Side-chain preferences of a nanobody at the La domain of LHP1

A phenylalanine on one helix of the target lay at the centre of the modelled site, ringed by nanobody side chains. The target was the HTH La-type RNA-binding domain of LHP1 from Cryptococcus neoformans var. grubii serotype A. All structures and binding effects described here, however plausible, were computed rather than measured.

The target sequence was: VPNLDPLRFYVLGQVEYYFSMQNLAMDFFLRQQMDSEGWIDIAMIASFNRIKSLTPETSIVRECMILSNYLEVREDKVRLSGAESHRWVLP

The starting nanobody (VHH), of 117 residues, was: QLQLVESGGGLVQAGGSMRLSCAASGSIPFDITGWHRQAPGKQRELVAAIGFSATYYDDSVKGRFTISRDNTKNTVYLQMNSLKVEDTAVYYCARGRDLTLPGVRYWGQGTQVTVSS

Predicted starting complex, target first:
Amino acid sequence: VPNLDPLRFYVLGQVEYYFSMQNLAMDFFLRQQMDSEGWIDIAMIASFNRIKSLTPETSIVRECMILSNYLEVREDKVRLSGAESHRWVLP
Amino acid sequence: QLQLVESGGGLVQAGGSMRLSCAASGSIPFDITGWHRQAPGKQRELVAAIGFSATYYDDSVKGRFTISRDNTKNTVYLQMNSLKVEDTAVYYCARGRDLTLPGVRYWGQGTQVTVSS
Repeated sequence: VPNLDPLRFYVLGQVEYYFSMQNLAMDFFLRQQMDSEGWIDIAMIASFNRIKSLTPETSIVRECMILSNYLEVREDKVRLSGAESHRWVLP
Repeated sequence: QLQLVESGGGLVQAGGSMRLSCAASGSIPFDITGWHRQAPGKQRELVAAIGFSATYYDDSVKGRFTISRDNTKNTVYLQMNSLKVEDTAVYYCARGRDLTLPGVRYWGQGTQVTVSS
């Protein structure tokens, strides 16, 4: 696993927390932002107060998401990778 | 209700090595685990942390300490090499969503590491 500077370590940890089952089970706002394939705009995640307090730069958030073993990034969107990608999409 | 149990501390000569272990009583995915240390007269400081996809090391230990995890044993390890007298401290296992002092949810009891010259 990569060794990260403090900023990127905490940004990555926070975004992975948002996509954790612990959070998604209760975070209907985040689930509402998913399209039918589970994609959310990275800019939406980067606008959360906890993320903005760490960095104003969406590009850093995107870089961190790419390092995750659990997230998939495509263009300006992010989702859970693999078999979990659709699990939390709202009906 | 989660308990963290540290082990492996003790006395070691400068230049030596030591491995600390932090066993958790249960599995909590996606939480960050790490080690703080507190030297006499100083504040508790984060030394190393392991998240789901990355690690962090304080500059004072980078290259000498290695954090690792065995998920089958719910245990996090801190391998400490090239130990210096300045590394003398009580080492606390910590777990939480982030490991800033307010962010820690669970602390271990601490284990003393003493590095003699």

Numbering ran sequentially along each chain, not by an antibody scheme. The central phenylalanine was target F9, and CDR2 supplied most of the interface. Each step made one change to the parent, the best design up to that point.

The first step, I50Y, replaced a CDR2 isoleucine that only grazed target F9. Computed binding stayed about level, and the parent was kept. The tyrosine lay against target V1, at the tip of the chain, where extra contact apparently counted for little.

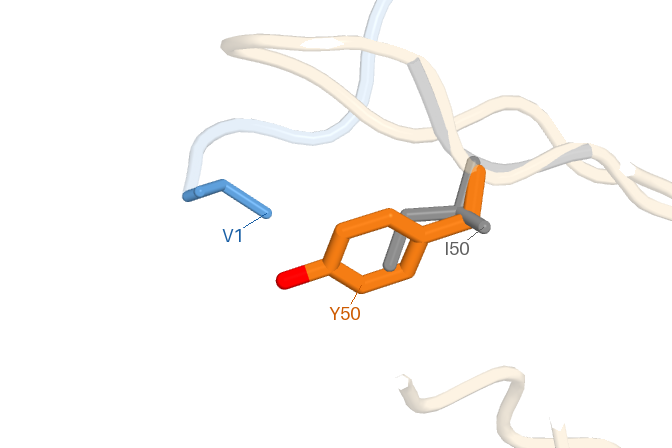
I50Y beside target V1, with the old side chain in gray, the new one in orange and target residues in blue. Dashes in these pictures mark polar contacts in a single prediction; the text goes by what most predictions agree on, which may be fewer bonds.

In CDR3, D98T replaced an aspartate that rested on target Y10. Computed binding went up slightly, and this variant became the parent. Threonine only brushed Y10, so the gain may have come from removing a charge that was costly to shield from water beside an aromatic ring.

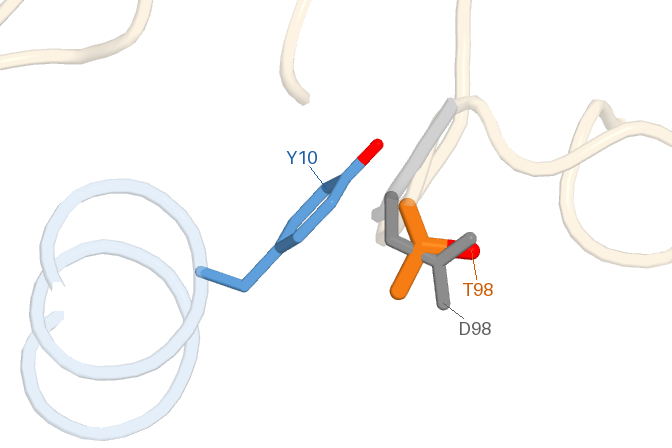
D98T next to target Y10.

T55R altered a CDR2 residue whose backbone was hydrogen-bonded to the backbone of target P2 and L4. Computed binding went down sharply. Those bonds persisted and arginine added contact with target V1, so the contacts did not readily explain the loss. A long, charged side chain may have been ill suited to such closely paired strands.

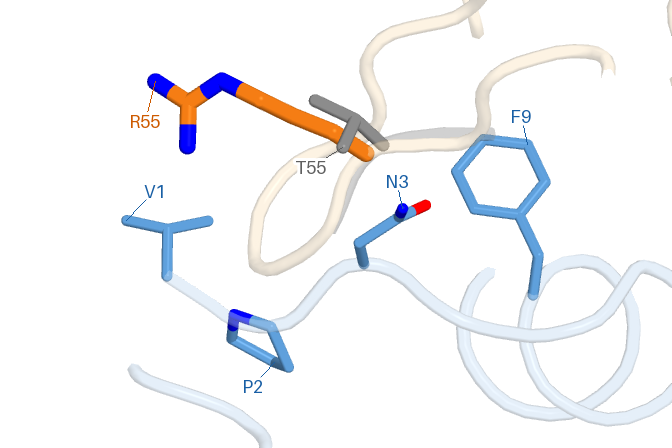
T55R with target V1, P2, N3 and F9.

G51F placed a ring on a CDR2 glycine that had scarcely reached target F9. Computed binding went up, and the change was carried forward. The phenylalanine lay against target F9, G13 and Q14, while binder F30 and F52 gained contact with target Y17. Because G13 lacked a side chain, it probably left a hollow on the helix that a flat ring could fill.

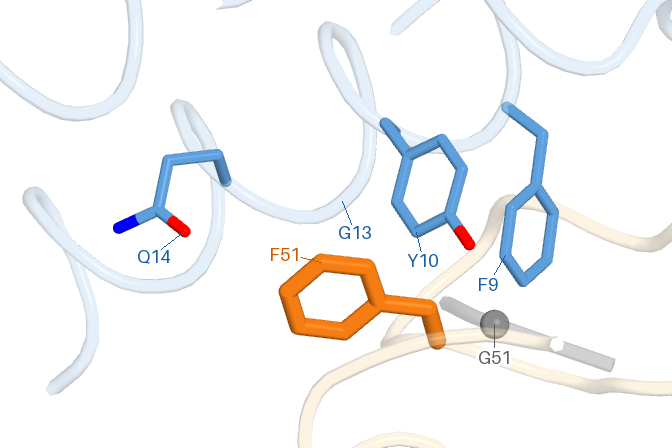
G51F among target F9, Y10, G13 and Q14.

D31E lengthened a CDR1 aspartate that had no lasting contact with the target. This sent computed binding down. Glutamate found no steady partner either, but binder F30 shifted, and binder L99 lost its contact with target F9 and its backbone hydrogen bond to target Y10. The effect was presumably indirect.

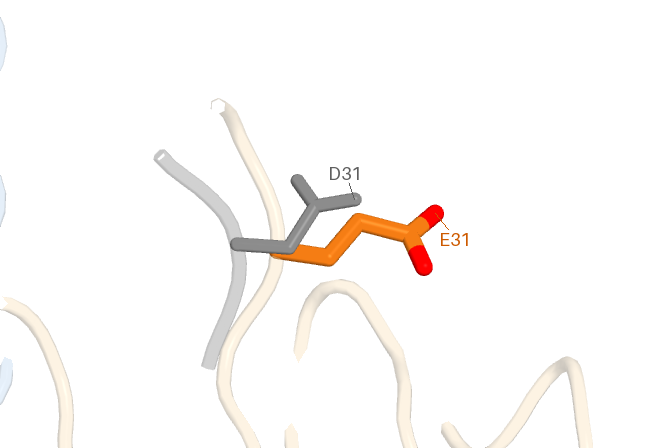
D31E, with no target residue near enough to be drawn.

T98I exchanged the threonine, by now resting on target Y10, for isoleucine. Computed binding was essentially unchanged, and threonine stayed. Isoleucine only skimmed Y10, consistent with a position where losing the charge mattered more than adding hydrophobic surface.

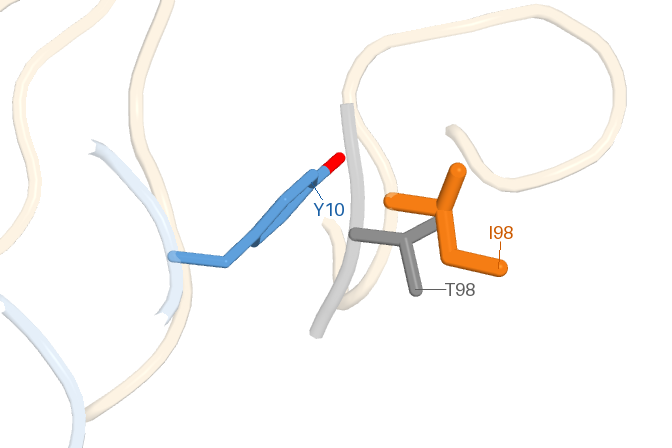
T98I next to target Y10.

F51W enlarged the ring that lay on target F9, G13 and Q14. Computed binding went down. Tryptophan kept those contacts and reached target Y10, while binder F30 lost target Y17. The larger ring may have fitted the hollow less comfortably despite touching more of it.

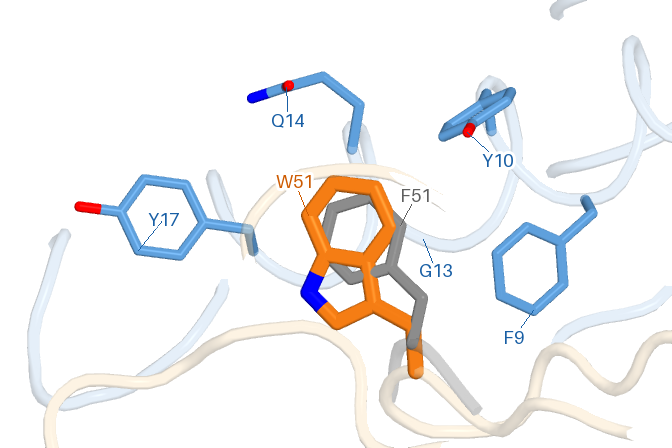
F51W among target F9, Y10, G13, Q14 and Y17.

A54N changed a CDR2 alanine tucked against target F9 and L12. Computed binding went down steeply, and the complex could not be modelled reliably. The likely cause was a tight, nonpolar space with room for a methyl group but not a polar amide.

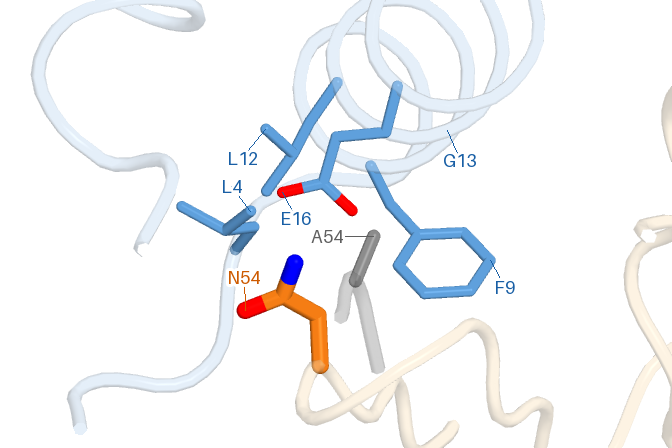
A54N with target L4, F9, L12, G13 and E16.

With F51S, a small polar residue replaced the ring covering target F9, G13 and Q14. Computed binding went down. Serine touched only F9, and binder F30 returned to the contacts it had made in the glycine variant, suggesting that the hollow had been left empty again.

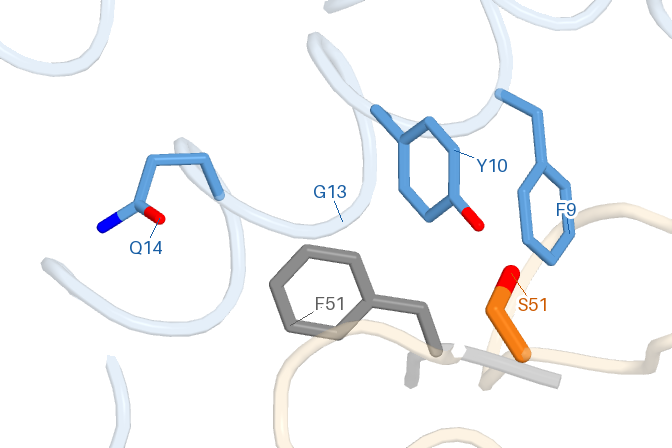
F51S among target F9, Y10, G13 and Q14.

Y57H replaced a CDR2 tyrosine in glancing contact with target N3. Computed binding held steady, and the parent was retained. The new residue formed a backbone hydrogen bond to N3, which may merely have replaced a bond to water.

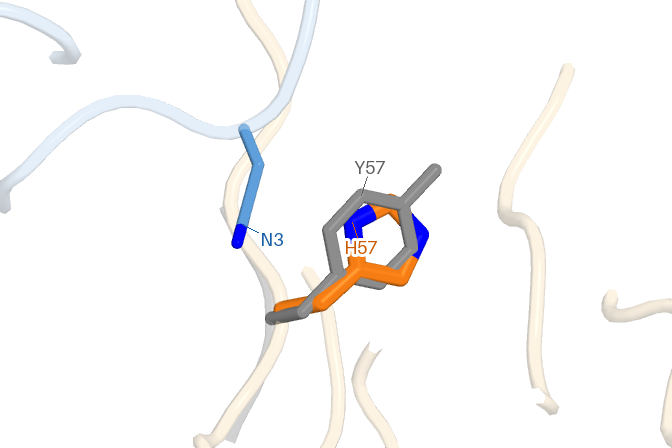
Y57H beside target N3.

L99W changed a CDR3 leucine that sat against target F9 and Y10 and made a backbone hydrogen bond to Y10. With tryptophan, computed binding went down. It preserved these interactions and reached target P6, but binder F30 lost target Y17 and Q22. The rigid, bulky ring may have forced an unfavorable adjustment of the neighboring loops.

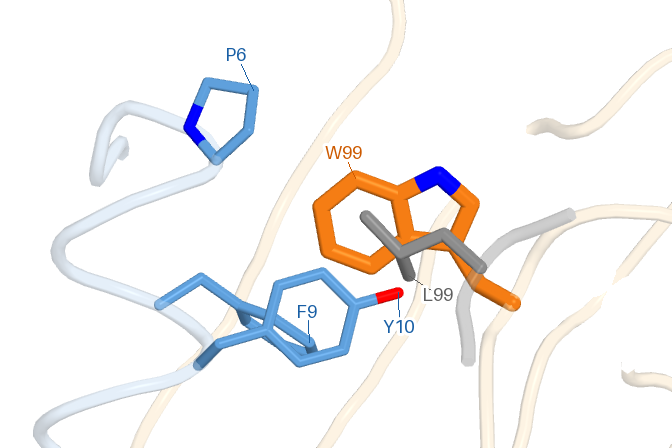
L99W with target P6, F9 and Y10.

A49M extended a CDR2 alanine that touched target F9. There was no appreciable shift in computed binding, and alanine was kept. Methionine reached target Y10 as well, but binder F51 lost target Q14 and binder L99 lost F9, so gains and losses may have cancelled.

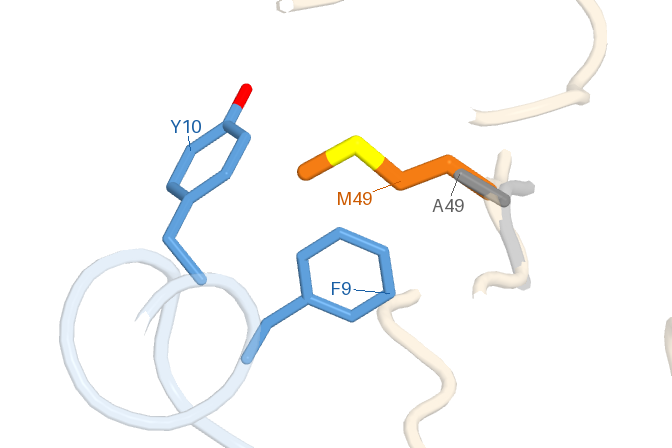
A49M beside target F9 and Y10.

F52L removed the CDR2 ring that lay across target E16, Y17 and S20. Computed binding went down by a wide margin. No dependable model of the complex emerged, leaving only the inference that leucine could not replace a broad aromatic face on this patch.

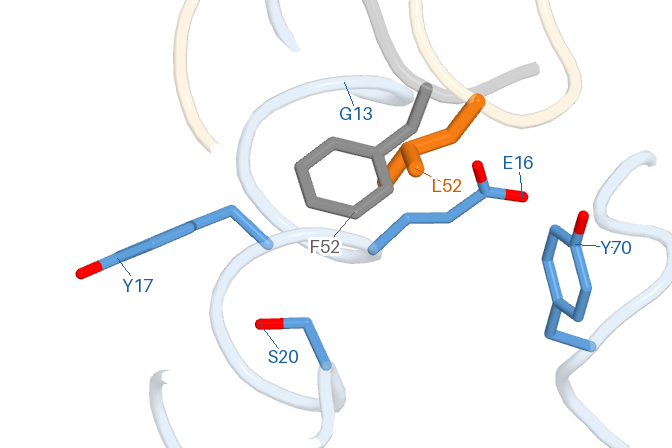
F52L with target G13, E16, Y17, S20 and Y70.

F51I put an aliphatic side chain in place of the ring on target F9, G13 and Q14. Computed binding went far down, and the nanobody could not be placed with confidence. Hydrophobicity alone seemed insufficient, and isoleucine's branch next to the backbone may have crowded the closely approaching helix.

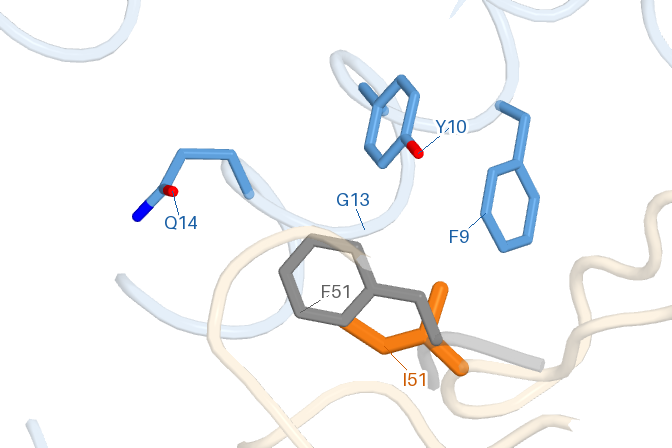
F51I among target F9, Y10, G13 and Q14.

F51R exchanged the same ring, with the same partners, for a long cationic side chain. Computed binding went down. Arginine lay along target G13, Q14 and Y17 and hydrogen-bonded to Q14, but it gave up F9. The polar bond probably could not repay the lost aromatic packing and the partial burial of a charge.

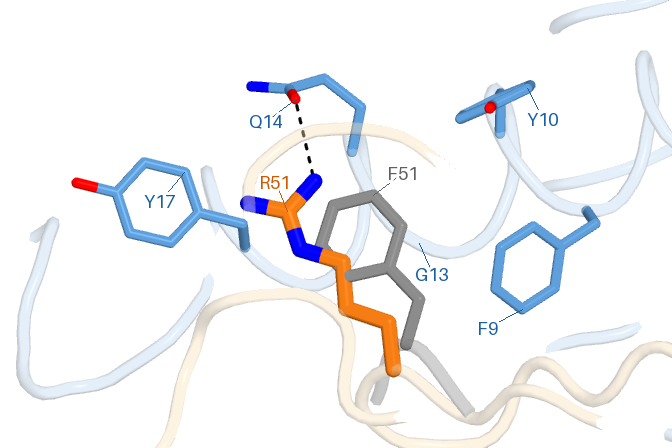
F51R among target F9, Y10, G13, Q14 and Y17.

L99M replaced the leucine on target F9 and Y10 with an unbranched side chain. Computed binding went up, making this variant the parent. Methionine kept those contacts and the backbone hydrogen bond and reached target P6, while binder F51 gained Y10. Since tryptophan had also reached P6, the advantage probably lay in doing so with a slim, flexible chain.

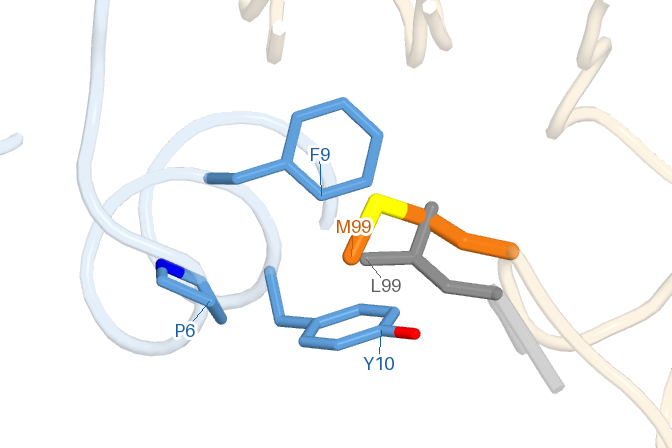
L99M with target P6, F9 and Y10.

F51W was applied to this new parent, in which the phenylalanine touched target F9, Y10, G13 and Q14. Once more, computed binding went down. Tryptophan met the same residues, while binder S53 and T55 lost hydrogen bonds to target V1, again suggesting bulk without a better fit.

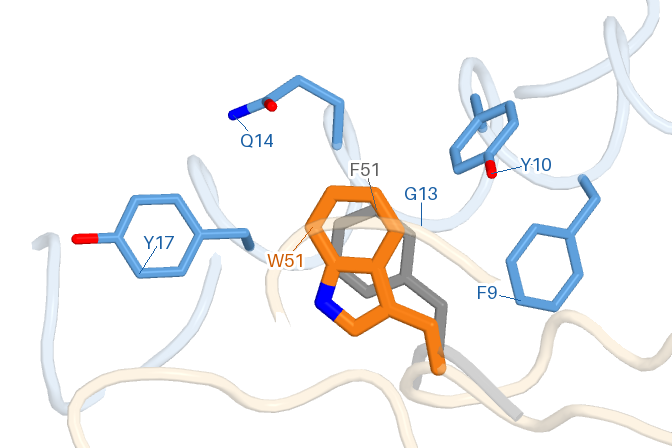
F51W in the M99 parent, among target F9, Y10, G13, Q14 and Y17.

F51Y added a hydroxyl to the ring on target F9, Y10, G13 and Q14. Computed binding went down, though only slightly. Tyrosine kept the packing and hydrogen-bonded to Q14, which perhaps did not quite offset the cost of drawing the hydroxyl out of water.

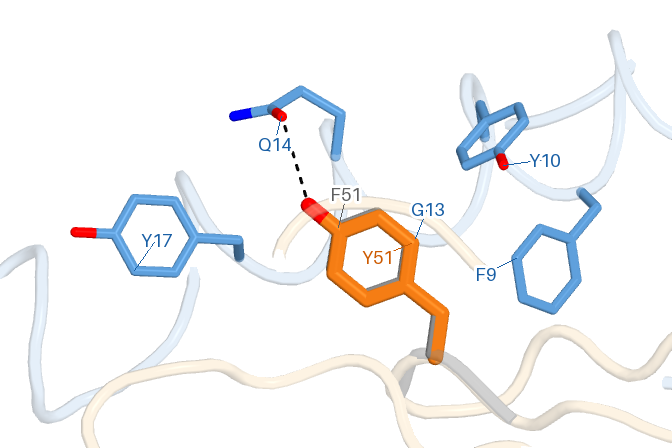
F51Y among target F9, Y10, G13, Q14 and Y17.

Y57H was also revisited, with the tyrosine now resting on target N3. Computed binding remained about the same, and the change was not kept. Histidine lay against N3 and bonded to it through both backbone and side chain, but binder S53 and T55 lost backbone bonds to target V1, possibly an even trade.

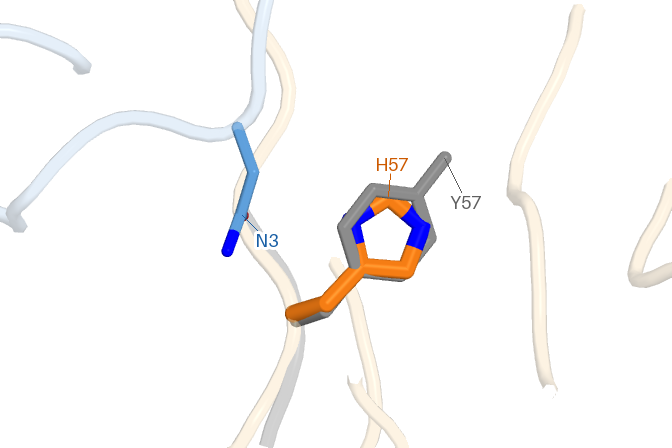
Y57H in the M99 parent, beside target N3.

The best design overall carried G51F/D98T/L99M. Its computed binding was far above that of the starting nanobody, and its interface was predicted with confidence.

Its sequence was: QLQLVESGGGLVQAGGSMRLSCAASGSIPFDITGWHRQAPGKQRELVAAIFFSATYYDDSVKGRFTISRDNTKNTVYLQMNSLKVEDTAVYYCARGRTMTLPGVRYWGQGTQVTVSS

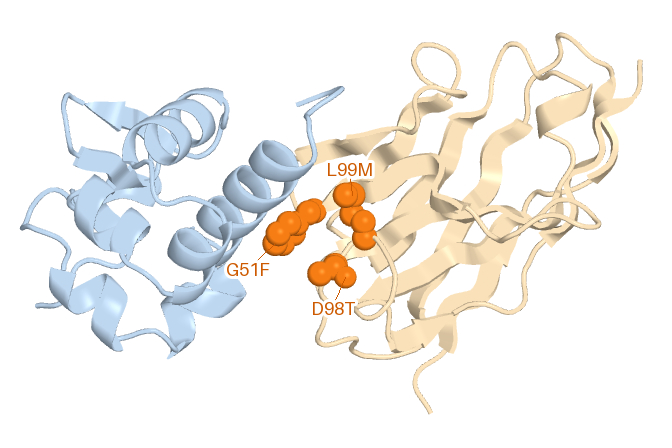
The final complex, with the target in pale blue, the binder in pale orange and the side chains changed by G51F/D98T/L99M as orange spheres.

Taken together, the predictions favored a binder that enclosed target F9 and Y10 with closely fitting nonpolar side chains. CDR2 carried most of the interface, with phenylalanine at 51 over target G13, phenylalanine at 52 across target E16, Y17 and S20, and a small alanine at 54 against target F9 and L12. Alongside these, binder S53 hydrogen-bonded to target E16, and binder T55 paired with the target's N-terminal backbone. In CDR3, the predictions favored a flexible methionine at 99 and, more mildly, an uncharged residue at 98.

They disfavored tryptophan at binder positions 51 and 99, small, charged or β-branched residues at 51, leucine at 52, asparagine at 54, arginine at 55 and glutamate at 31. New contacts from positions 49, 50 and 57 brought no predicted benefit, so matching the shape of the helix surface appeared to matter more than adding bulk or hydrogen bonds.